# Designing a minibinder against a putative acetyltransferase

A lone tyrosine stands out in the binding site on this putative acetyltransferase from Bacillota, offering a ring to lean against and a hydroxyl for hydrogen bonding. It shares the site with the target's N-terminal strand, some loop residues, and helices bearing both greasy and charged side chains.

The target sequence: MKIRKYKQDDCLEIIQLFEDTIKSINSFDYTPIQIDAWLNNHRTPNQWNQLLLSHHTYVAIEDNKVVGFADIDDCGYFDHLYVHKDYQHQGIATLLSDTVEELHLAPIIQTDASITARPFFERRGYQVLQEQHVQCNGIELTNYKMEKKMGPSN

The starting design, a 92-residue minibinder: MTLAEEVLAALRDSDADDFIYFLRFPATAAGRAEAVALGEEVETAFNNDTDDEDLKDFQVEFSVKFDLGDGIPPNWRLRFRRRLKEDVAREQ

Computed backbone of the complex, before any changes:
């Protein structure tokens, strides 16, 4: 398993992975209308690229393709964690999460976890601060504000 | 090709400024020892190689951590990380 920094050439593959994973994996916990609203986020490929370049973004590589990605900003906000729908349950989310958390960018890491992702973050030591009801294209989705206090870098 | 040669080839061939390679070893004392031995062998071989001008600006470090697994059995996880020396120095 290989992990490296994101580069612009990964952008279209990441967008496809993001969309496929939401359709295939998150659809267990969200209605079709909610999934459609989530996927219709109105980000262009250039906006995706600029976002991912501005964050600390890492990609997981297997079989010469992107099989996951994660990003965290300079303030400790863990923004994305996605694993390819066909590579689930292989420890990839753990490798990506360890990679971005070990950057030690902030004393507290926060994230807004989907219903699907919440159990994973709880197993990593994140605690739920608040259940949230957010509007996405006029459709309400539930997520969870969660945080983890980081220890020393050693 | 040995496992050390495979890992060295991957570390040498990457075009990324920050490149990470993971391997998993059995959750035993012997598995940990094998992970550490491979880690030391590869790190030493990469960092002492002075023949490649394109790689002289990079360094490799390794770590071995216990991984409880998530959808996989518990294991010893060997991590190699190749970074630019200047980026490591800037973080100091």
């Amino acid at each position: 398993m290989k992990i490296r920094k994101y580069k612009q050439d990964d952008c279209l593959e990441i967008i496809q992975l993001f969309e496929d994973t939401i359709k295939s994996i998150n659809s267990f916990d969200y209605t079709p209308i909610q999934i459609d609203a989530w996927l219709n986020n109105h980000r262009t490929p250039n906006q995706w690229n600029q976002l991912l370049l501005s964050h600390h973004t890492y990609v997981a590589i297997e079989d010469n393709k992107v099989v996951g990605f994660a990003d965290i900003d300079d303030c400790g906000y863990f923004d994305h964690l996605y694993v390819h729908k066909d590579y689930q349950h292989q420890g990839i989310a753990t490798l990506l999460s360890d990679t971005v958390e070990e950057l030690h960018l902030a004393p507290i890491i926060q994230t807004d976890a989907s219903i699907t992702a919440r159990p994973f973050f709880e197993r990593r030591g994140y605690q739920v601060l608040q259940e949230q009801h957010v509007q996405c294209n006029g459709i309400e989705l539930t997520n969870y504000k969660m945080e983890k206090k980081m220890g020393p870098s050693n | 090709m040995t496992l050390a040669e495979e890992v060295l080839a991957a570390l040498r061939d990457s075009d990324a400024d920050d490149f990470i390679y993971f391997l998993r070893f059995p959750a035993t004392a012997a598995g940990r020892a094998e992970a550490v031995a491979l880690g030391e062998e590869v790190e030493t071989a990469f960092n002492n190689d002075t023949d490649d001008e394109d790689l002289k600006d990079f360094q490799v470090e390794f770590s071995v951590k216990f991984d409880l697994g998530d959808g996989i059995p518990p294991n010893w996880r060997l991590r190699f990380r190749r970074r630019l020396k200047e980026d490591v120095a800037r973080e100091q």

All structures and binding effects here are computed predictions, and none is an experimental measurement. Each variant is made from the best design so far, called the current lead, and compared with it.

## 1. I72A

What does I72A do to the interaction with the target?

Result: It loosens the predicted interaction sharply, and the starting design remains the current lead.

Binder I72 sits in a loop and rests against target Q90. Alanine still touches Q90, so the contacts alone do not explain so large a loss. Its methyl group probably buries much less surface than the branched side chain of isoleucine, or gives the loop less support.

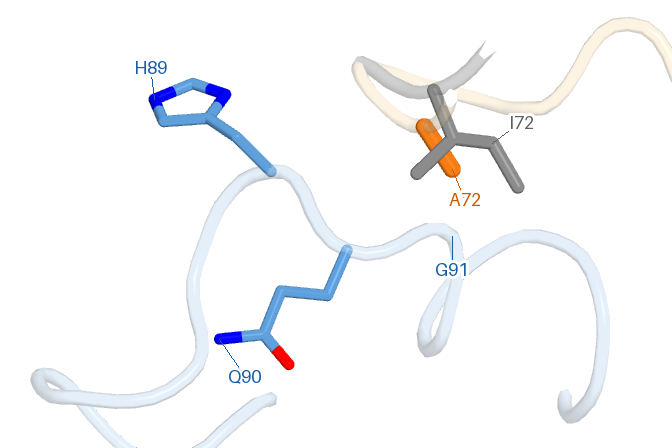
Binder replacement I72A, with the old side chain in gray, the new one in orange, and target H89, Q90 and G91 in blue. Here and below, any dashes link polar atoms that lie close in one sampled model; the text goes by what most predictions agree on, which may be fewer bonds.

## 2. A16G/R77E

Is the A16G/R77E variant better, worse or a tie?

Result: Far worse in predicted binding, and it is dropped.

In the current lead, binder loop residue A16 touches target R4. R77, on the binder's third strand, lies against target L95 and forms a salt bridge with D98. The variant cannot be placed reliably on the target, so its contacts are unknown. Glutamate could repel D98, and glycine could make the loop floppier, but the two effects cannot be separated.

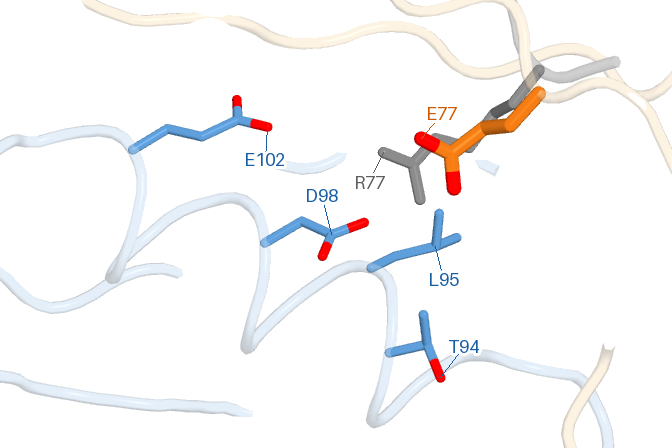
Binder replacement R77E, with target T94, L95, D98 and E102.

## 3. R82K

Does binding to the target drop with R82K?

Result: No, predicted binding climbs, and this variant becomes the current lead.

Position 82 is on the binder's third strand, and neither arginine nor lysine makes a lasting contact with the target from there. Elsewhere, binder D70 stops touching target F120. The contacts do not explain the gain.

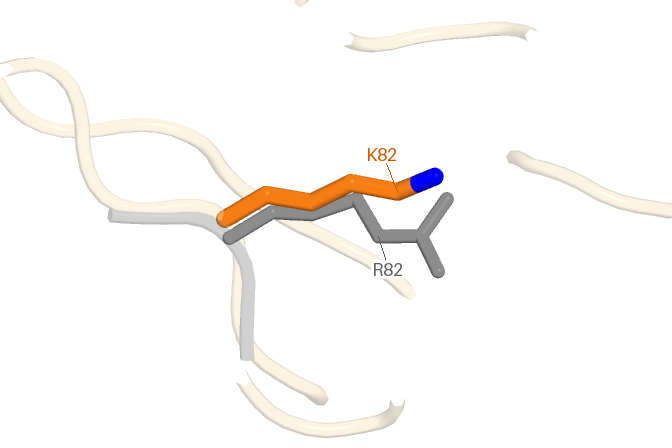
Binder replacement R82K, with no target residue near enough to be drawn.

## 4. I20F

Is the I20F variant an improvement over the current lead?

Result: Yes, a predicted improvement, and I20F is carried forward with R82K.

Position 20, on the binder's first strand, pairs with target I3 through backbone hydrogen bonding, and isoleucine also packs against that residue. Phenylalanine preserves this and reaches target Y58 and T99 as well, while binder F22 gains contact with target M1. The larger, flat side chain appears to fill space between the target's strands and helix that isoleucine leaves open.

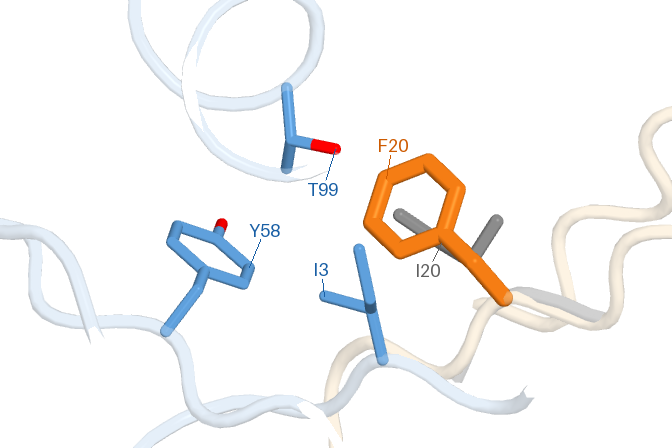
Binder replacement I20F, with target I3, Y58 and T99.

## 5. R79H

How does R79H affect the interaction with the target?

Result: The modelled interaction becomes much looser, so R79 stays.

From the binder's third strand, R79 forms a salt bridge with E102 on a target helix. Histidine finds no stable partner on the target. It is shorter than arginine and mostly uncharged at neutral pH, so it probably lacks both the reach and the charge to engage the glutamate.

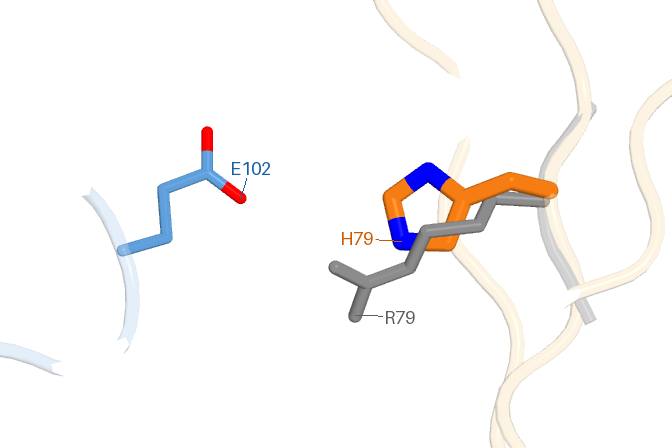
Binder replacement R79H, with target E102.

## 6. R79K

Better, worse or a tie: where does R79K land?

Result: A tie in predicted binding, and the current lead keeps its arginine.

Lysine at binder position 79 preserves the salt bridge with target E102. Read alongside the histidine variant, this suggests that the position needs a long, positively charged side chain, and that either arginine or lysine will serve.

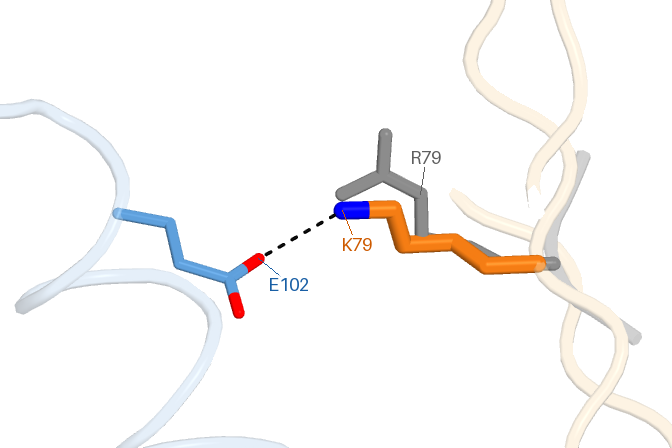
Binder replacement R79K, with target E102.

## 7. R77K

Does R77K make binding to the target drop?

Result: Yes, predicted binding drops, and the replacement is set aside.

Like arginine, lysine at binder position 77 touches target L95 and forms a salt bridge with D98. The visible loss lies elsewhere, as binder F22 no longer contacts target M1. Lysine may seat the binder a little differently. Whatever the cause, keeping the charge is not enough here.

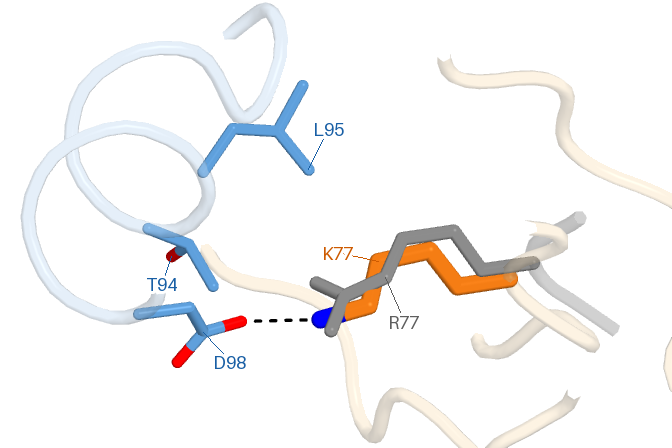
Binder replacement R77K, with target T94, L95 and D98.

## 8. S14T/A16D

Does S14T/A16D improve on the current lead?

Result: Yes, computed binding improves, and both replacements join I20F and R82K in the current lead.

Binder loop position 14 has no consistent target contact as either serine or threonine. At position 16, alanine's contact with target R4 gives way to a salt bridge between aspartate and target K7. Meanwhile, binder D18 loses its backbone hydrogen bond with target K5, and binder K65 loses its salt bridge with target E102.

An acid suits this basic stretch of the target, which makes A16D the likelier contributor, although neither replacement is tested alone.

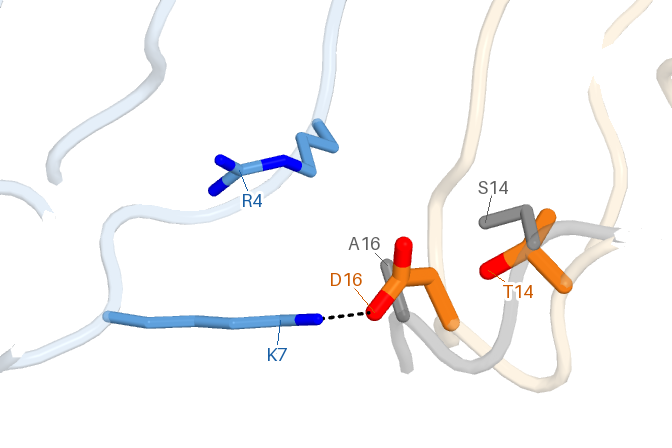
Binder replacements S14T and A16D, with target R4 and K7.

## 9. F22E

What happens to the interaction with F22E?

Result: It is predicted to loosen greatly, so F22 stays.

On the binder's first strand, F22 pairs with the backbone of target M1 and nestles against M1, I3 and L95. Glutamate retains the backbone bond but packs only against L95. A new hydrogen bond from binder R79 to target T99 does not make up the difference. The likely cost is lost hydrophobic packing, together with a charge placed among nonpolar side chains.

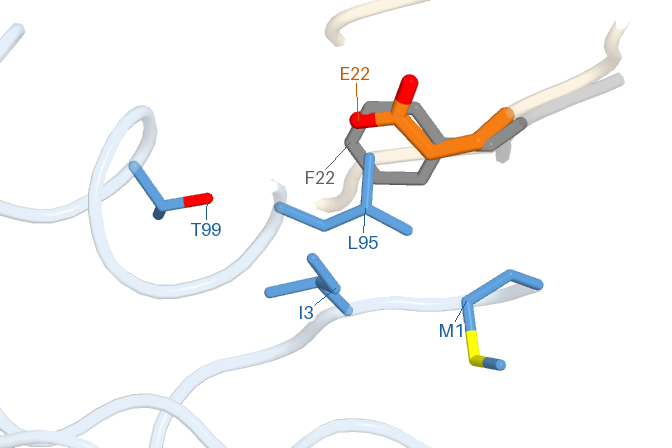
Binder replacement F22E, with target M1, I3, L95 and T99.

## 10. D18E/F22Y

Does D18E/F22Y come out better, worse or tied?

Result: Worse in predicted binding, and neither replacement is kept.

D18, on the binder's first strand, both hydrogen bonds to target Y58 and packs against it. The longer glutamate keeps only the hydrogen bond. Tyrosine at position 22 holds the backbone pairing and the contacts with target I3 and L95, but loses the packing against M1. Binder D16 also gains contact with target R4. Each new side chain may be slightly too large for its place, and either could account for the decline.

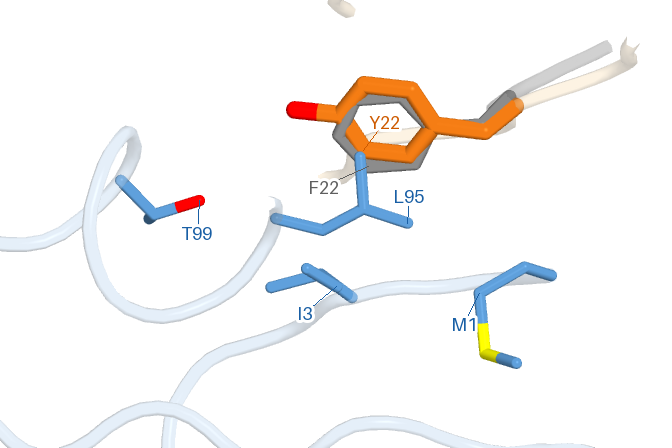
Binder replacement F22Y, with target M1, I3, L95 and T99.

## 11. D16A/F20L

Does binding fall with D16A/F20L?

Result: Yes, it is predicted to fall, and the current lead stands.

Returning binder position 16 to alanine removes the salt bridge with target K7 and leaves only a glancing contact with R4. Leucine at position 20 keeps the backbone pairing and still reaches target I3, Y58 and T99. The missing salt bridge is the more visible explanation, though leucine may also fill the space less well than a ring.

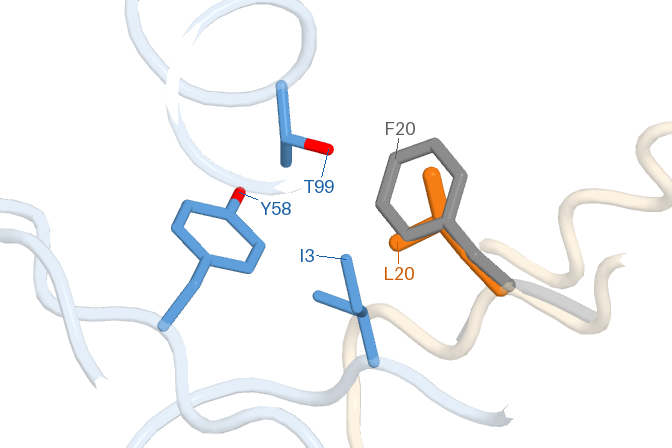
Binder replacement F20L, with target I3, Y58 and T99.

## 12. F19Y/F22W

Is F19Y/F22W an improvement on the current lead?

Result: No, it is a large step backward in predicted binding, and it is discarded.

On the binder's first strand, F19 lies against target K2, and tyrosine adds contact with R4. Tryptophan at position 22 keeps the backbone bond and touches target I3 and L95, but no longer packs against M1. Glutamate and tyrosine at position 22 lose that same packing, which suggests a space sized for phenylalanine. F19Y may still share the blame.

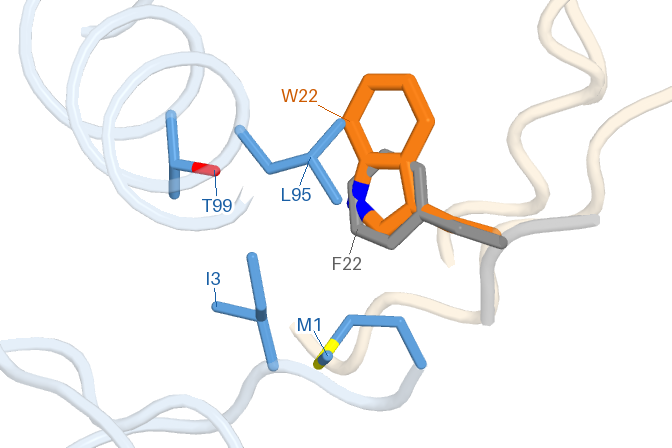
Binder replacement F22W, with target M1, I3, L95 and T99.

## 13. D18Q/I72N

What does D18Q/I72N do to the interaction?

Result: It loosens the computed interaction markedly, and the current lead is unchanged.

Glutamine at binder position 18 touches target K5 and Y58 but lacks aspartate's hydrogen bond to the tyrosine. Nearby, binder F20 loses contact with target Y58, while binder F19 gains contact with target R4. Asparagine at position 72 stays against target Q90 and adds a hydrogen bond to its backbone.

A new hydrogen bond need not pay off, since polar groups give up water to form one. The loss could stem from the disturbance around Y58, a less hydrophobic position 72, or both.

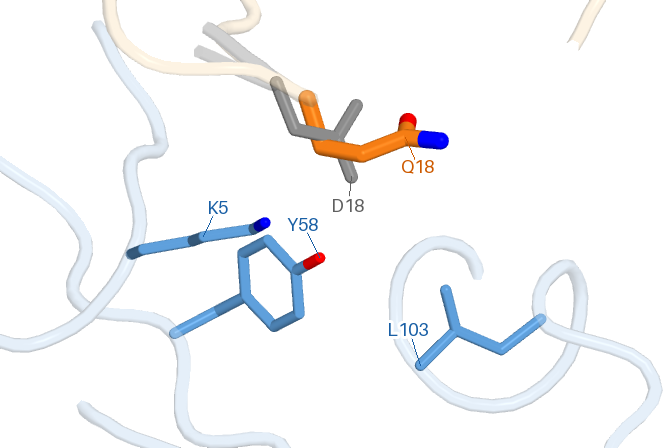
Binder replacement D18Q, with target K5, Y58 and L103.

## 14. D16E/R77L

Which describes D16E/R77L: better, worse or a tie?

Result: A predicted tie, so neither replacement is carried forward.

Glutamate at binder position 16 keeps the salt bridge with target K7 and also engages R4, through packing and a salt bridge. Leucine at position 77 stays against target L95 but gives up the salt bridge with D98. Binder R24 gains a hydrogen bond to the backbone of target G91.

Gains elsewhere may offset a loss at position 77, or the fit against L95 may matter more there than charge. The paired replacements leave both readings open.

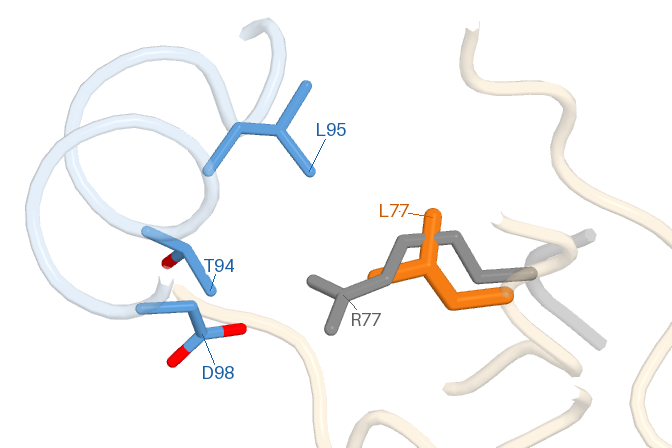
Binder replacement R77L, with target T94, L95 and D98.

## 15. F20M/I72V

Does binding to the target drop with F20M/I72V?

Result: No, predicted binding holds steady, and the current lead is retained.

Methionine at binder position 20 keeps the backbone pairing and the packing against target I3, Y58 and T99. Valine at position 72 still touches target Q90. In the same loop, binder D70 gains backbone hydrogen bonds with target G91 and T94, plus contact with F120. Flexible methionine and branched valine look like reasonable hydrophobic stand-ins, though opposing effects could be cancelling.

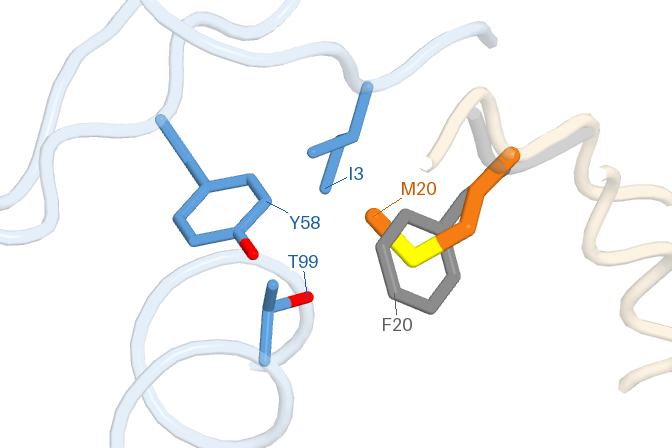
Binder replacement F20M, with target I3, Y58 and T99.

## 16. D18S/D70N

Is the D18S/D70N variant an improvement over the current lead?

Result: No, predicted binding takes a big step backward, and both aspartates stay.

Serine at binder position 18 loses hold of target Y58 and touches K5 instead. In the binder loop, asparagine at position 70 trades the salt bridge with target R123 for a hydrogen bond, and packs against F120 and R123. Both replacements remove a negative charge near a basic target residue, which plausibly hurts, but their shares are unknown.

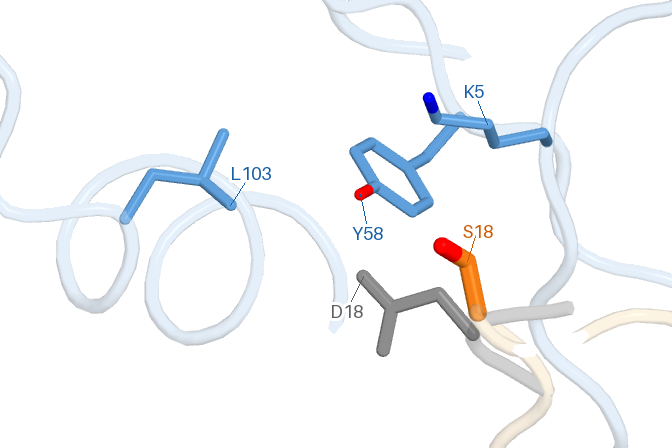
Binder replacement D18S, with target K5, Y58 and L103.

## What this target wants from a binder

The best design overall is variant 8, which carries S14T/A16D/I20F/R82K. It is predicted to bind far better than the starting design, and its interface is modelled with confidence.

Its sequence: MTLAEEVLAALRDTDDDDFFYFLRFPATAAGRAEAVALGEEVETAFNNDTDDEDLKDFQVEFSVKFDLGDGIPPNWRLRFRKRLKEDVAREQ

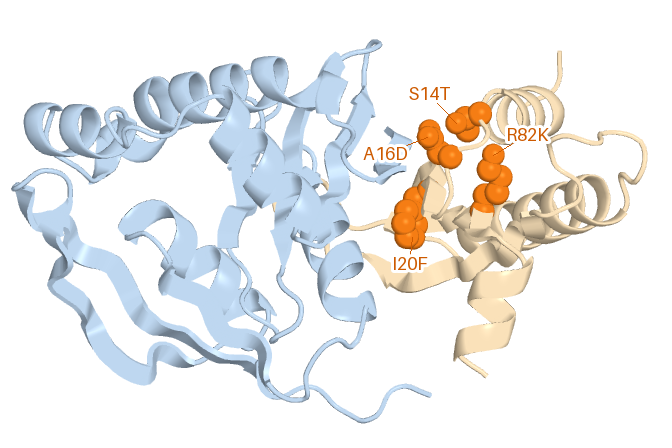
The whole final complex, with the target in pale blue, the binder in pale orange, and side chains that differ from the start as orange spheres.

The predictions favor a binder strand that pairs with the backbone of target M1 and I3 and carries well-fitted hydrophobic side chains. Binder position 22 does best with phenylalanine against target M1, I3 and L95. Position 20 benefits from reaching target Y58 and T99, as phenylalanine does, with methionine a possible alternative. Binder F19 and Y21 flank it and lie against target K2. In the loop, binder position 72 favors a branched hydrophobic residue against target Q90.

Around this core, the predictions favor complementary charges. In the best design, binder D16, D17 and D70 pair with target K7, K5 and R123 respectively, and binder D18 hydrogen bonds to target Y58. Binder position 79 wants arginine or lysine opposite target E102. At position 77, arginine beats lysine against target L95 and D98, while leucine is tolerated alongside D16E. Lysine is preferred to arginine at binder position 82, for no evident reason.

The clearest things to avoid in the binder, going by the predictions, are glutamate at position 22, alanine at 72 and histidine at 79. Larger aromatics at 22, an acid at 77, asparagine at 70 or 72, and replacements of D18 also look unfavorable, though that evidence comes only from variants with paired replacements.